Nanobody design against a Paenibacillaceae NIPSNAP domain

The target is a NIPSNAP domain-containing protein from Paenibacillaceae, possibly just one domain of the full protein. The binder is a nanobody, numbered sequentially along its chain rather than by an antibody scheme.

Target sequence: MKGRGAMFKCFVEYRIASEHCSAYTQWMKARLVDNPHVHLYEGTEQPGLYVEVWEAATEGAAEQMKKERCDERSAWHEMTCWVPGGPSKVHAWIFRAV

Starting nanobody: EVKLVESGGGLVQPGGSLRLSCAASGSFAKITLVGWYRQTPGKQRDLVADINKDGKAYYGDSVKGRFTISRDNTKNTVYLQMNSLKPEDTAVYYCYGYYDTNTLYWGQGTQVTVSS

The predicted pose of the binder on its target:
């Protein structure tokens, strides 16, 4: 398909325990180097709350990113040891640009 | 208006190499993320590789170590060097580009066929 298309994003939200934020930040910085479609944000009034924004050019790609991001066998799973409540507290949603 | 034009596809034997090019017309300096998706019949397009303005690149697991994406800002062109090609790499490869995070553009696609 040629021309302008719809944008999709996968949002991943979690909290990092305050005593682990330094380790998390260093780990995440290394991850972001190889993932140019991922952008990281911290809550301005909620220290330790993070949102990842994953940019995808198709809905299918966004679904695959979500699956990979949340797969317990992926390297991404390592950060769940820093999340209060564990892996079940890493939340992900896919949105289409309007 | 921005147009993305792919070239370099074709028929190649397993183990062979191809180099895809994607030339952008218009405002290449405004492309924040550019890369390649591929699509096989009956499947959705899958992200193959992309690269940002700073040269940071992502590769899908199935192509990591075999494919290399690069960007030539002076020629407004992105390249995908595909080595050690496998029949599973057979697909239509689409160039895509994100402009100012608000706009997404697609090329027309170029066929890559890997068969003995």
């Amino acid at each position: 398909m040629k021309g302008r298309g719809a944008m999709f994003k996968c949002f991943v939200e979690y909290r990092i325990a305050s005593e682990h934020c330094s380790a998390y930040t260093q780990w995440m910085k290394a991850r972001l180097v190889d993932n140019p479609h991922v952008h990281l944000y911290e809550g301005t009034e909620q220290p330790g709350l993070y949102v990842e924004v994953w940019e995808a050019a198709t809905e299918g790609a966004a679904e695959q990113m979500k699956k990979e991001r949340c797969d317990e066998r992926s390297a991404w799973h390592e950060m769940t040891c820093w999340v209060p409540g564990g892996p079940s507290k890493v939340h992900a949603w896919i949105f289409r640009a309007v | 208006e921005v147009k993305l034009v792919e070239s370099g596809g074709g028929l190649v034997q397993p183990g062979g190499s191809l180099r895809l090019s994607c030339a952008a017309s218009g405002s290449f300096a405004k492309i924040t993320l550019v890369g390649w998706y591929r699509q096989t019949p009956g499947k959705q397009r899958d992200l193959v590789a992309d690269i940002n303005k700073d040269g940071k690149a992502y590769y899908g697991d199935s192509v990591k170590g075999r494919f290399t994406i690069s960007r030539d800002n002076t020629k407004n062109t992105v390249y995908l060097q595909m080595n050690s090609l496998k029949p599973e790499d057979t697909a239509v490869y689409y160039c895509y580009g994100y402009y100012d995070t608000n706009t997404l553009y697609w090329g027309q696609g170029t066929q890559v066929t890997v068969s003995s």

The site on the target has three main parts: the N-terminal stretch through K9, a helix end and loop from V33 to H37, and a segment from E55 to M65 that runs from strand through loop into helix. At the start, the nanobody's CDR3 lies along the N-terminal stretch, CDR1 and CDR2 meet P36 and H37, and framework residues such as Y37 and W106 cover A57 and T58.

All structures and binding effects here are computed, not measured, and may be mistaken. Each variant is compared with the parent, meaning the best design up to that point.

1. Y58->V changes a CDR2 tyrosine that rests against the target's N35, P36 and H37. Predicted binding is weaker, and the parent stays. The variant cannot be placed reliably on the target, so its contacts are unknown. A short, branched valine probably cannot cover this loop as a broad ring does.

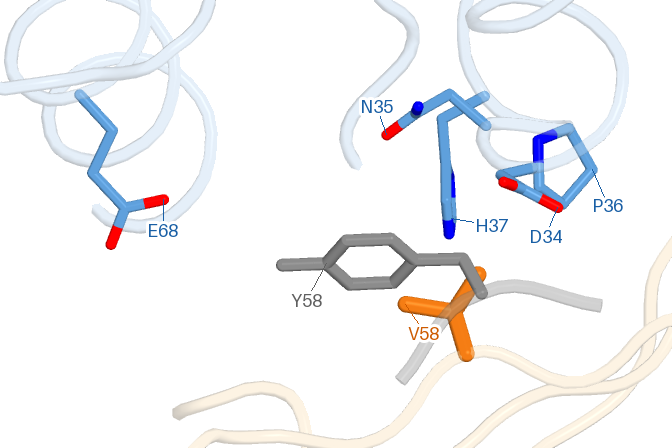
Y58->V beside target residues D34 to H37 and E68, with the old side chain in gray, the new one in orange and the target in blue. Only one of the repeated predictions is pictured each time, with dashes for its possible hydrogen bonds; some don't hold up in repeat predictions, and the text doesn't count them.

2. This variant combines K56->L, Y58->N, Y98->M and L104->W. In CDR2, K56 grazes the target's V33 and P36, and Y58 covers N35 to H37. In CDR3, Y98 touches target M7 and E55 and hydrogen bonds to the A56 backbone, while L104 pairs backbones with G5 and contacts M7 and A57. The set is predicted to impair binding and is dropped. No dependable pose emerges, and the loss cannot be pinned on any one change.

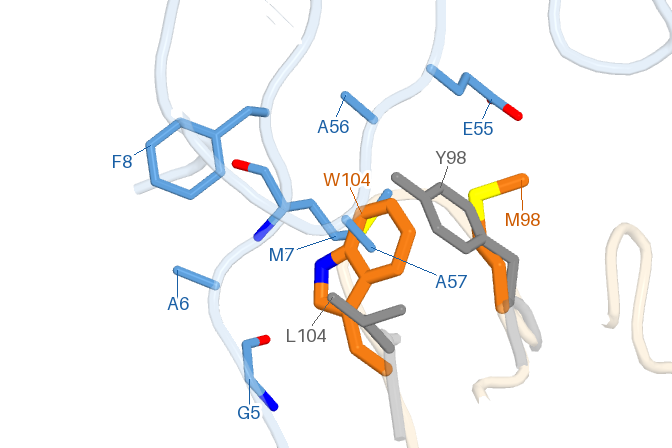
L104->W and Y98->M, overlaid on the parent's pose, near target G5 to F8 and E55 to A57.

3. Next come N52->L, Y58->F, T103->K and L104->I. The binder's N52 touches target P36, Y58 lies on that same loop, T103 leans on R4, and L104 sits by G5, M7 and A57. The variant is predicted to bind worse, so none of this carries forward. Its placement is uncertain. A lysine beside the target's R4 could be repelled, but these changes cannot be separated.

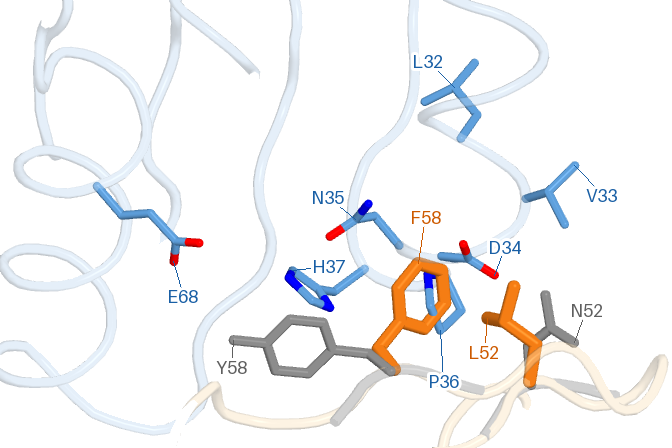
Y58->F and N52->L, overlaid on the parent's pose, near target L32 to H37 and E68.

4. L104->W is now made alone, replacing the leucine that contacts target G5, M7 and A57. The modelled interaction gets weaker, and leucine stays. With no trustworthy pose to inspect, the likeliest explanation is that tryptophan is too bulky for a spot where the two backbones approach closely enough to hydrogen bond.

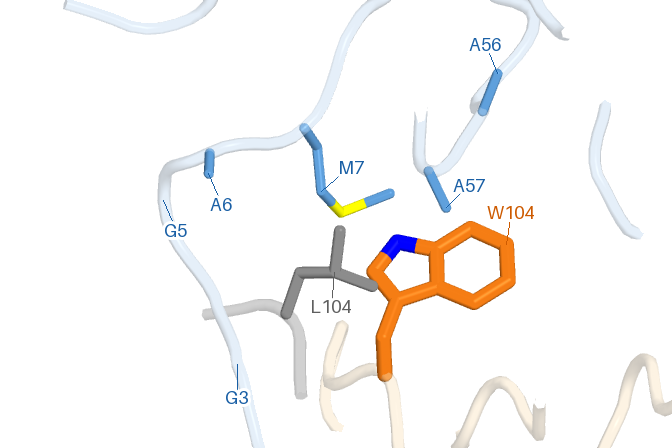
L104->W with target G3, G5, A6, M7, A56 and A57.

5. Y98->F removes the hydroxyl from the CDR3 ring that touches target M7 and E55 and hydrogen bonds to the A56 backbone. Predicted binding is much stronger, and this becomes the parent. The hydrogen bond goes, but F98 lies against A56 and A57 as well as M7 and E55. Elsewhere, the binder's L104 gains contact with A6, and its D61 is no longer close to the like-charged target E68. The ring seems to settle better against this largely nonpolar patch without a hydroxyl to accommodate.

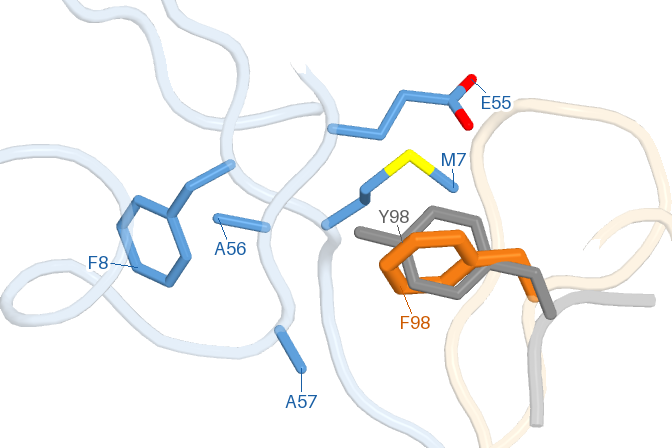
Y98->F with target M7, F8 and E55 to A57.

6. L104->T puts a smaller, polar residue where leucine pairs backbones with target G5 and touches G5, A6 and A57. This is expected to enhance affinity, and it joins F98 in the parent. T104 keeps the G5 pairing and the A57 contact, and adds a hydrogen bond to the A6 backbone. A small hydroxyl-bearing side chain plausibly suits a strand edge, where backbone polar groups are available as partners.

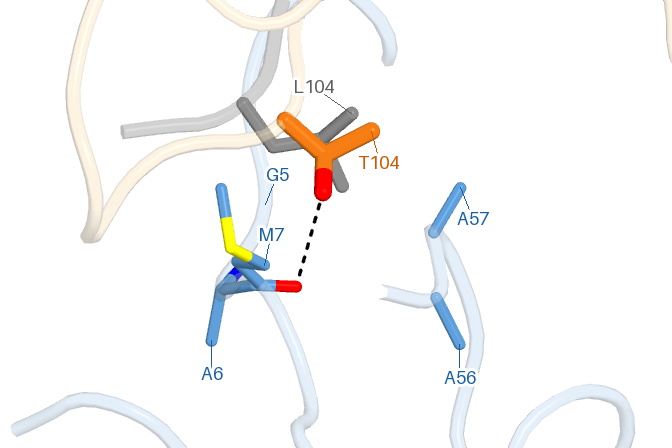
L104->T with target G5 to M7, A56 and A57.

7. N102->D adds a negative charge to a CDR3 residue that pairs backbones with target M7 and touches A97. The change is predicted to impair binding and is not kept. The backbone bond survives, but the A97 contact disappears and no salt bridge forms. In this parent, the charge may pay a cost for leaving water without finding a partner.

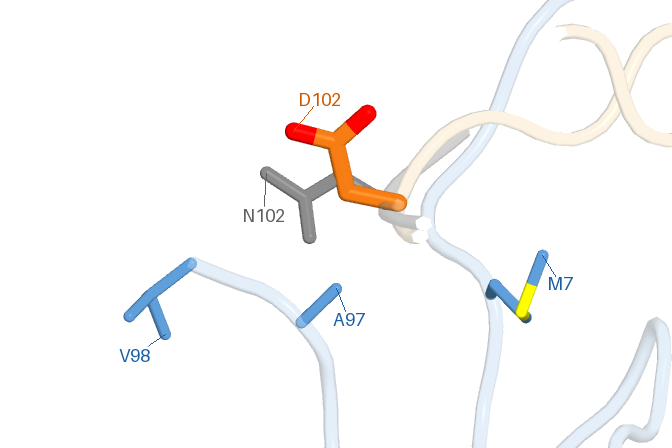
N102->D with target M7, A97 and V98.

8. T103->E places an acid where threonine leans against the target's R4. The modelled interaction weakens, so threonine remains. E103 does form a salt bridge with R4, which means the contacts alone do not explain the result. Exposed salt bridges often contribute little, and threonine may better support the extended backbone here.

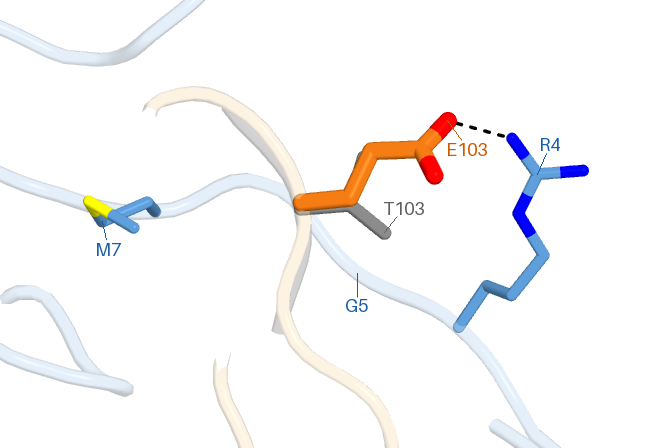
T103->E with target R4, G5 and M7.

9. A29->D, T101->S, T103->D and T104->L go in together. The binder's A29 in CDR1 has no lasting contact, T101 makes a backbone hydrogen bond to target K9, T103 touches R4, and T104 bonds to G5 and A6. The combination is expected to reduce affinity and is discarded. D29 stays clear of the target and S101 keeps the K9 bond, but D103 only brushes R4 and M7. L104 lacks the A6 bond, and the binder's N102 loses its backbone pairing with M7. A loosened CDR3 is a reasonable reading, though no single change can be blamed.

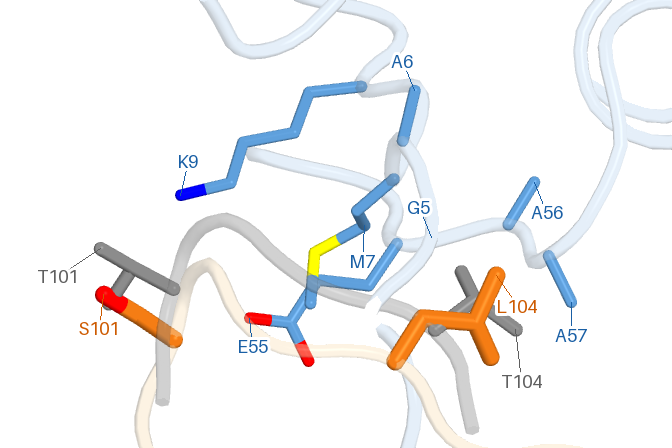
T104->L and T101->S with target G5 to M7, K9 and E55 to A57.

10. The changes here are K56->R, Y58->F, Y99->T and N102->D. In the parent, K56 touches target V33, Y58 covers P36 and H37, Y99 makes no consistent contact, and N102 meets M7 and A97. This variant is predicted to bind better, and all four changes carry forward. R56 still touches V33, F58 also reaches N35, and T99 brushes M7. D102 keeps its backbone bond, rests against M7 and now forms a salt bridge with K9, although it sits near the like-charged E55. The binder's D50 gains a hydrogen bond to H37, while T101 loses its bond to K9. Both CDR2 and CDR3 seem to adjust, so the credit belongs to the set.

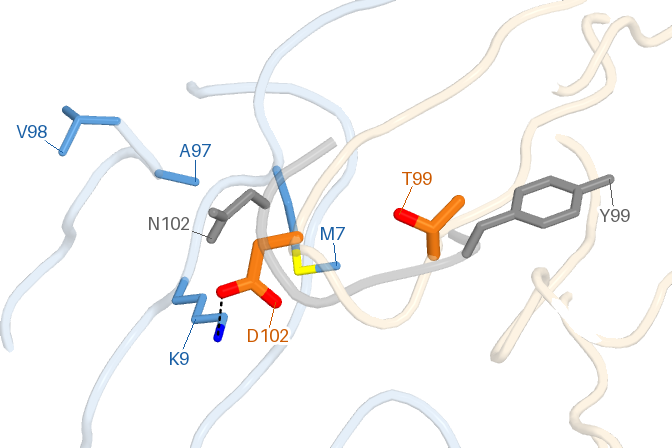
N102->D and Y99->T with target M7, K9, A97 and V98.

11. F58->Y restores the hydroxyl on the ring covering target N35, P36 and H37. Predicted binding is essentially unchanged, and the parent keeps F58. Tyrosine touches the same residues, which suggests that the ring does the work and that Y58->F alone does not account for the gain in variant 10.

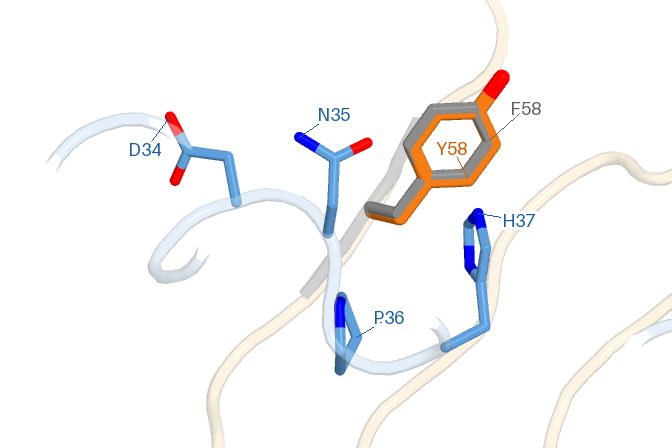
F58->Y with target D34 to H37.

12. F98->Y restores the hydroxyl on the ring that contacts target M7, E55, A56 and A57. The modelled interaction gets far weaker, and F98 stays. Y98 hydrogen bonds to E55 but loses the contacts with A56 and A57, and the binder's T104 loses its bond to the A6 backbone. As in variant 5, close nonpolar fit appears to be worth more here than a hydrogen bond.

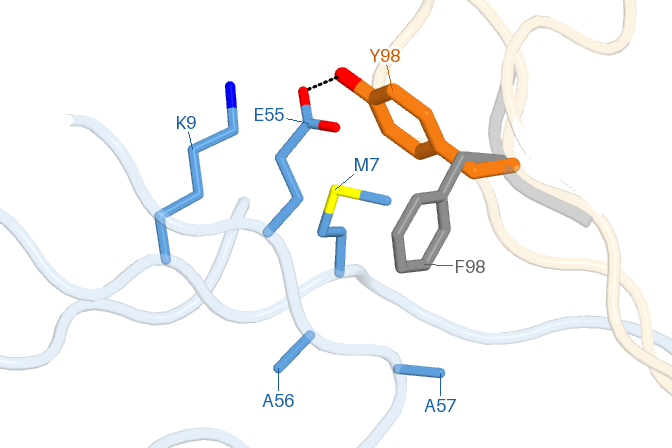
F98->Y with target M7, K9 and E55 to A57.

13. F58->L swaps the ring on target N35, P36 and H37 for an aliphatic side chain. This is expected to reduce affinity sharply and is not adopted. L58 touches P36 and H37 but misses N35. The binder also loses the bond from D50 to H37, the bond from Y37 to the A57 backbone, and the contact between Q44 and G60. Hydrophobicity alone seems insufficient, and the flat ring may help seat the whole nanobody.

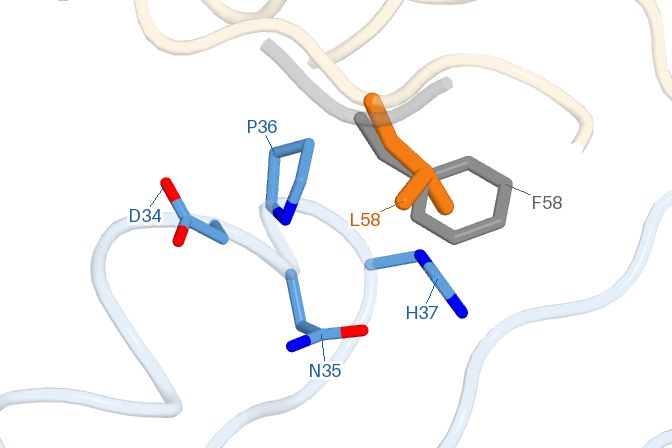
F58->L with target D34 to H37.

14. F58->T tries a small polar residue in place of the same ring on the target's N35 to H37. Predicted binding is much weaker, leaving the parent as it is. T58 hydrogen bonds to the D34 backbone and touches H37, but leaves N35 and P36 uncovered. The binder's D50 loses its bond to H37, Q44 leaves G60, and D102 no longer nestles against M7. The new bond apparently cannot replace the ring's surface.

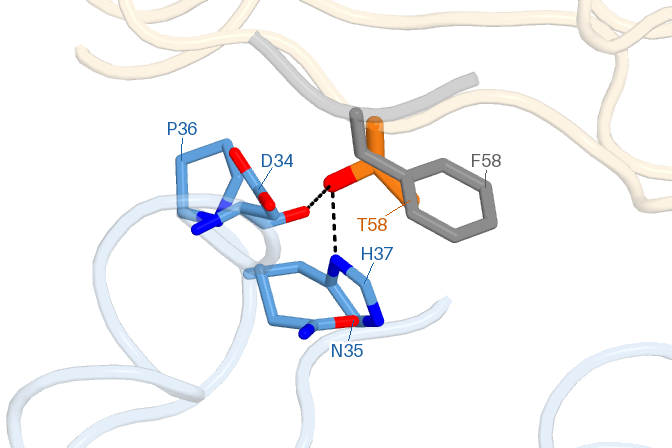
F58->T with target D34 to H37.

15. D50->N neutralizes the CDR2 aspartate that hydrogen bonds to the target's H37. The variant is predicted to bind about as well as the parent, which retains D50. Asparagine makes a hydrogen bond to H37 too, so size and polarity probably matter more than charge.

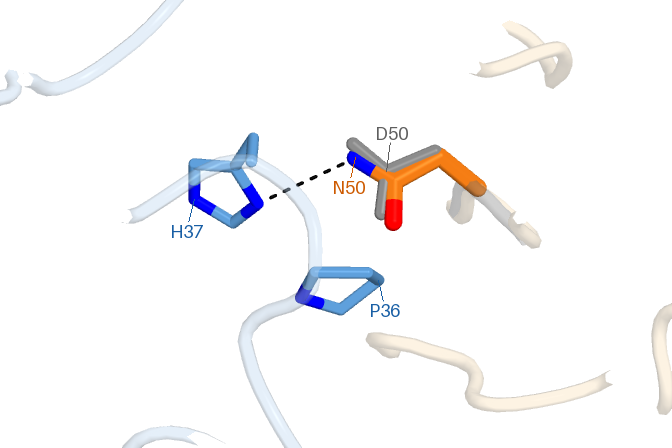
D50->N with target P36 and H37.

16. D50->Y puts a large aromatic residue in place of that partner for target H37. It is predicted to impair binding severely and is set aside. No reliable pose is found. Given that asparagine is tolerated, crowding against the target loop is a likelier cause than the loss of charge.

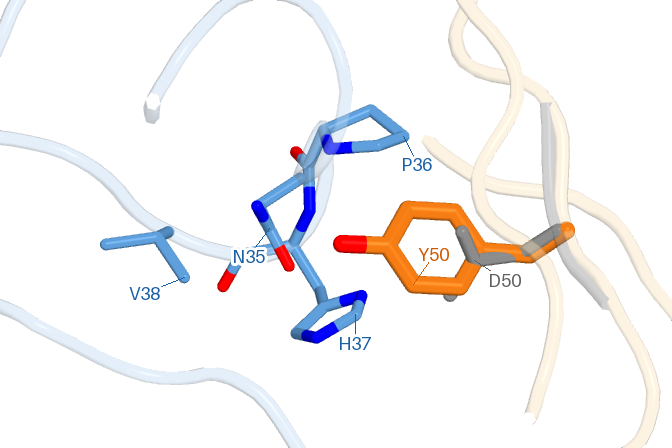
D50->Y, overlaid on the parent's pose, near target N35 to V38.

17. N52->M lengthens the CDR2 side chain that touches the target's P36 and makes it nonpolar. The modelled interaction becomes much weaker, so N52 remains. The variant has no well-defined placement to explain this. Asparagine may fit a tight space or help shape CDR2, which would also agree with the result for the set containing N52->L in variant 3.

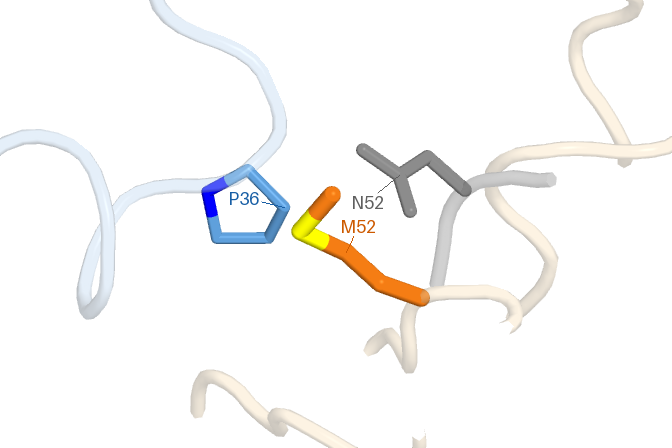
N52->M with target P36.

18. D102->N removes the charge from a residue that pairs backbones with target M7, forms a salt bridge with K9 and sits near E55. Expected affinity is about the same, and D102 is retained. N102 keeps the backbone bond and regains contact with A97. Attraction to K9 may be offset by repulsion from E55. Together with variant 7, this suggests that aspartate is tolerated in some surroundings but gives no advantage of its own.

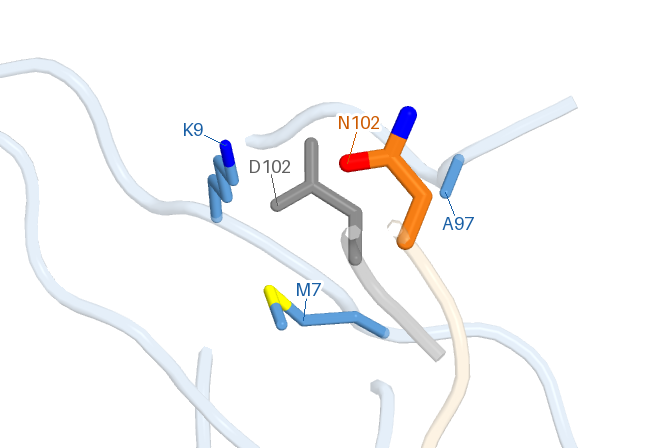
D102->N with target M7, K9 and A97.

The best design overall is variant 10, which carries K56->R, Y58->F, Y98->F, Y99->T, N102->D and L104->T. It is predicted to bind far better than the starting nanobody, and its interface is modelled with confidence.

Final nanobody: EVKLVESGGGLVQPGGSLRLSCAASGSFAKITLVGWYRQTPGKQRDLVADINKDGRAFYGDSVKGRFTISRDNTKNTVYLQMNSLKPEDTAVYYCYGFTDTDTTYWGQGTQVTVSS

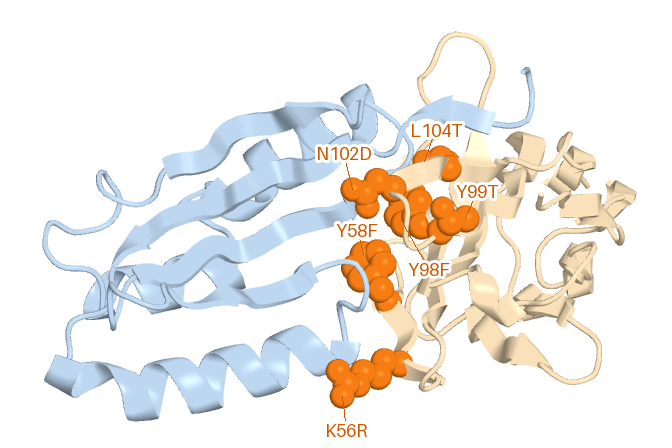
The whole final complex, with the target in pale blue, the binder in pale orange and side chains that differ from the start as orange spheres.

For this target, the predictions favor two aromatic anchors on the binder. Position 98 wants phenylalanine against target M7 and E55 to A57, where tyrosine does much worse. Position 58 wants a ring over target N35 to H37, with phenylalanine and tyrosine about equal and valine, leucine and threonine all poorer. Around that ring, compact polar residues are favored: aspartate or asparagine at 50 to bond with H37, and asparagine at 52 beside P36.

Along the target's N-terminal stretch, the predictions favor keeping the backbone pairing from binder positions 102, 104 and 106 to M7, G5 and G3. Threonine suits 104, where it adds bonding to the target backbone, and beats glutamate at 103. Position 102 accepts asparagine or aspartate in the final setting. R56 and T99 belong to a favorable set but are never tested alone, and the binder's L33, Y37, Y96 and W106 contact the target without ever being varied.

The predictions argue against bulky or long replacements at 50, 52 and 104, and against giving up close fit for an extra hydrogen bond or salt bridge, as happens with Y98 and T58.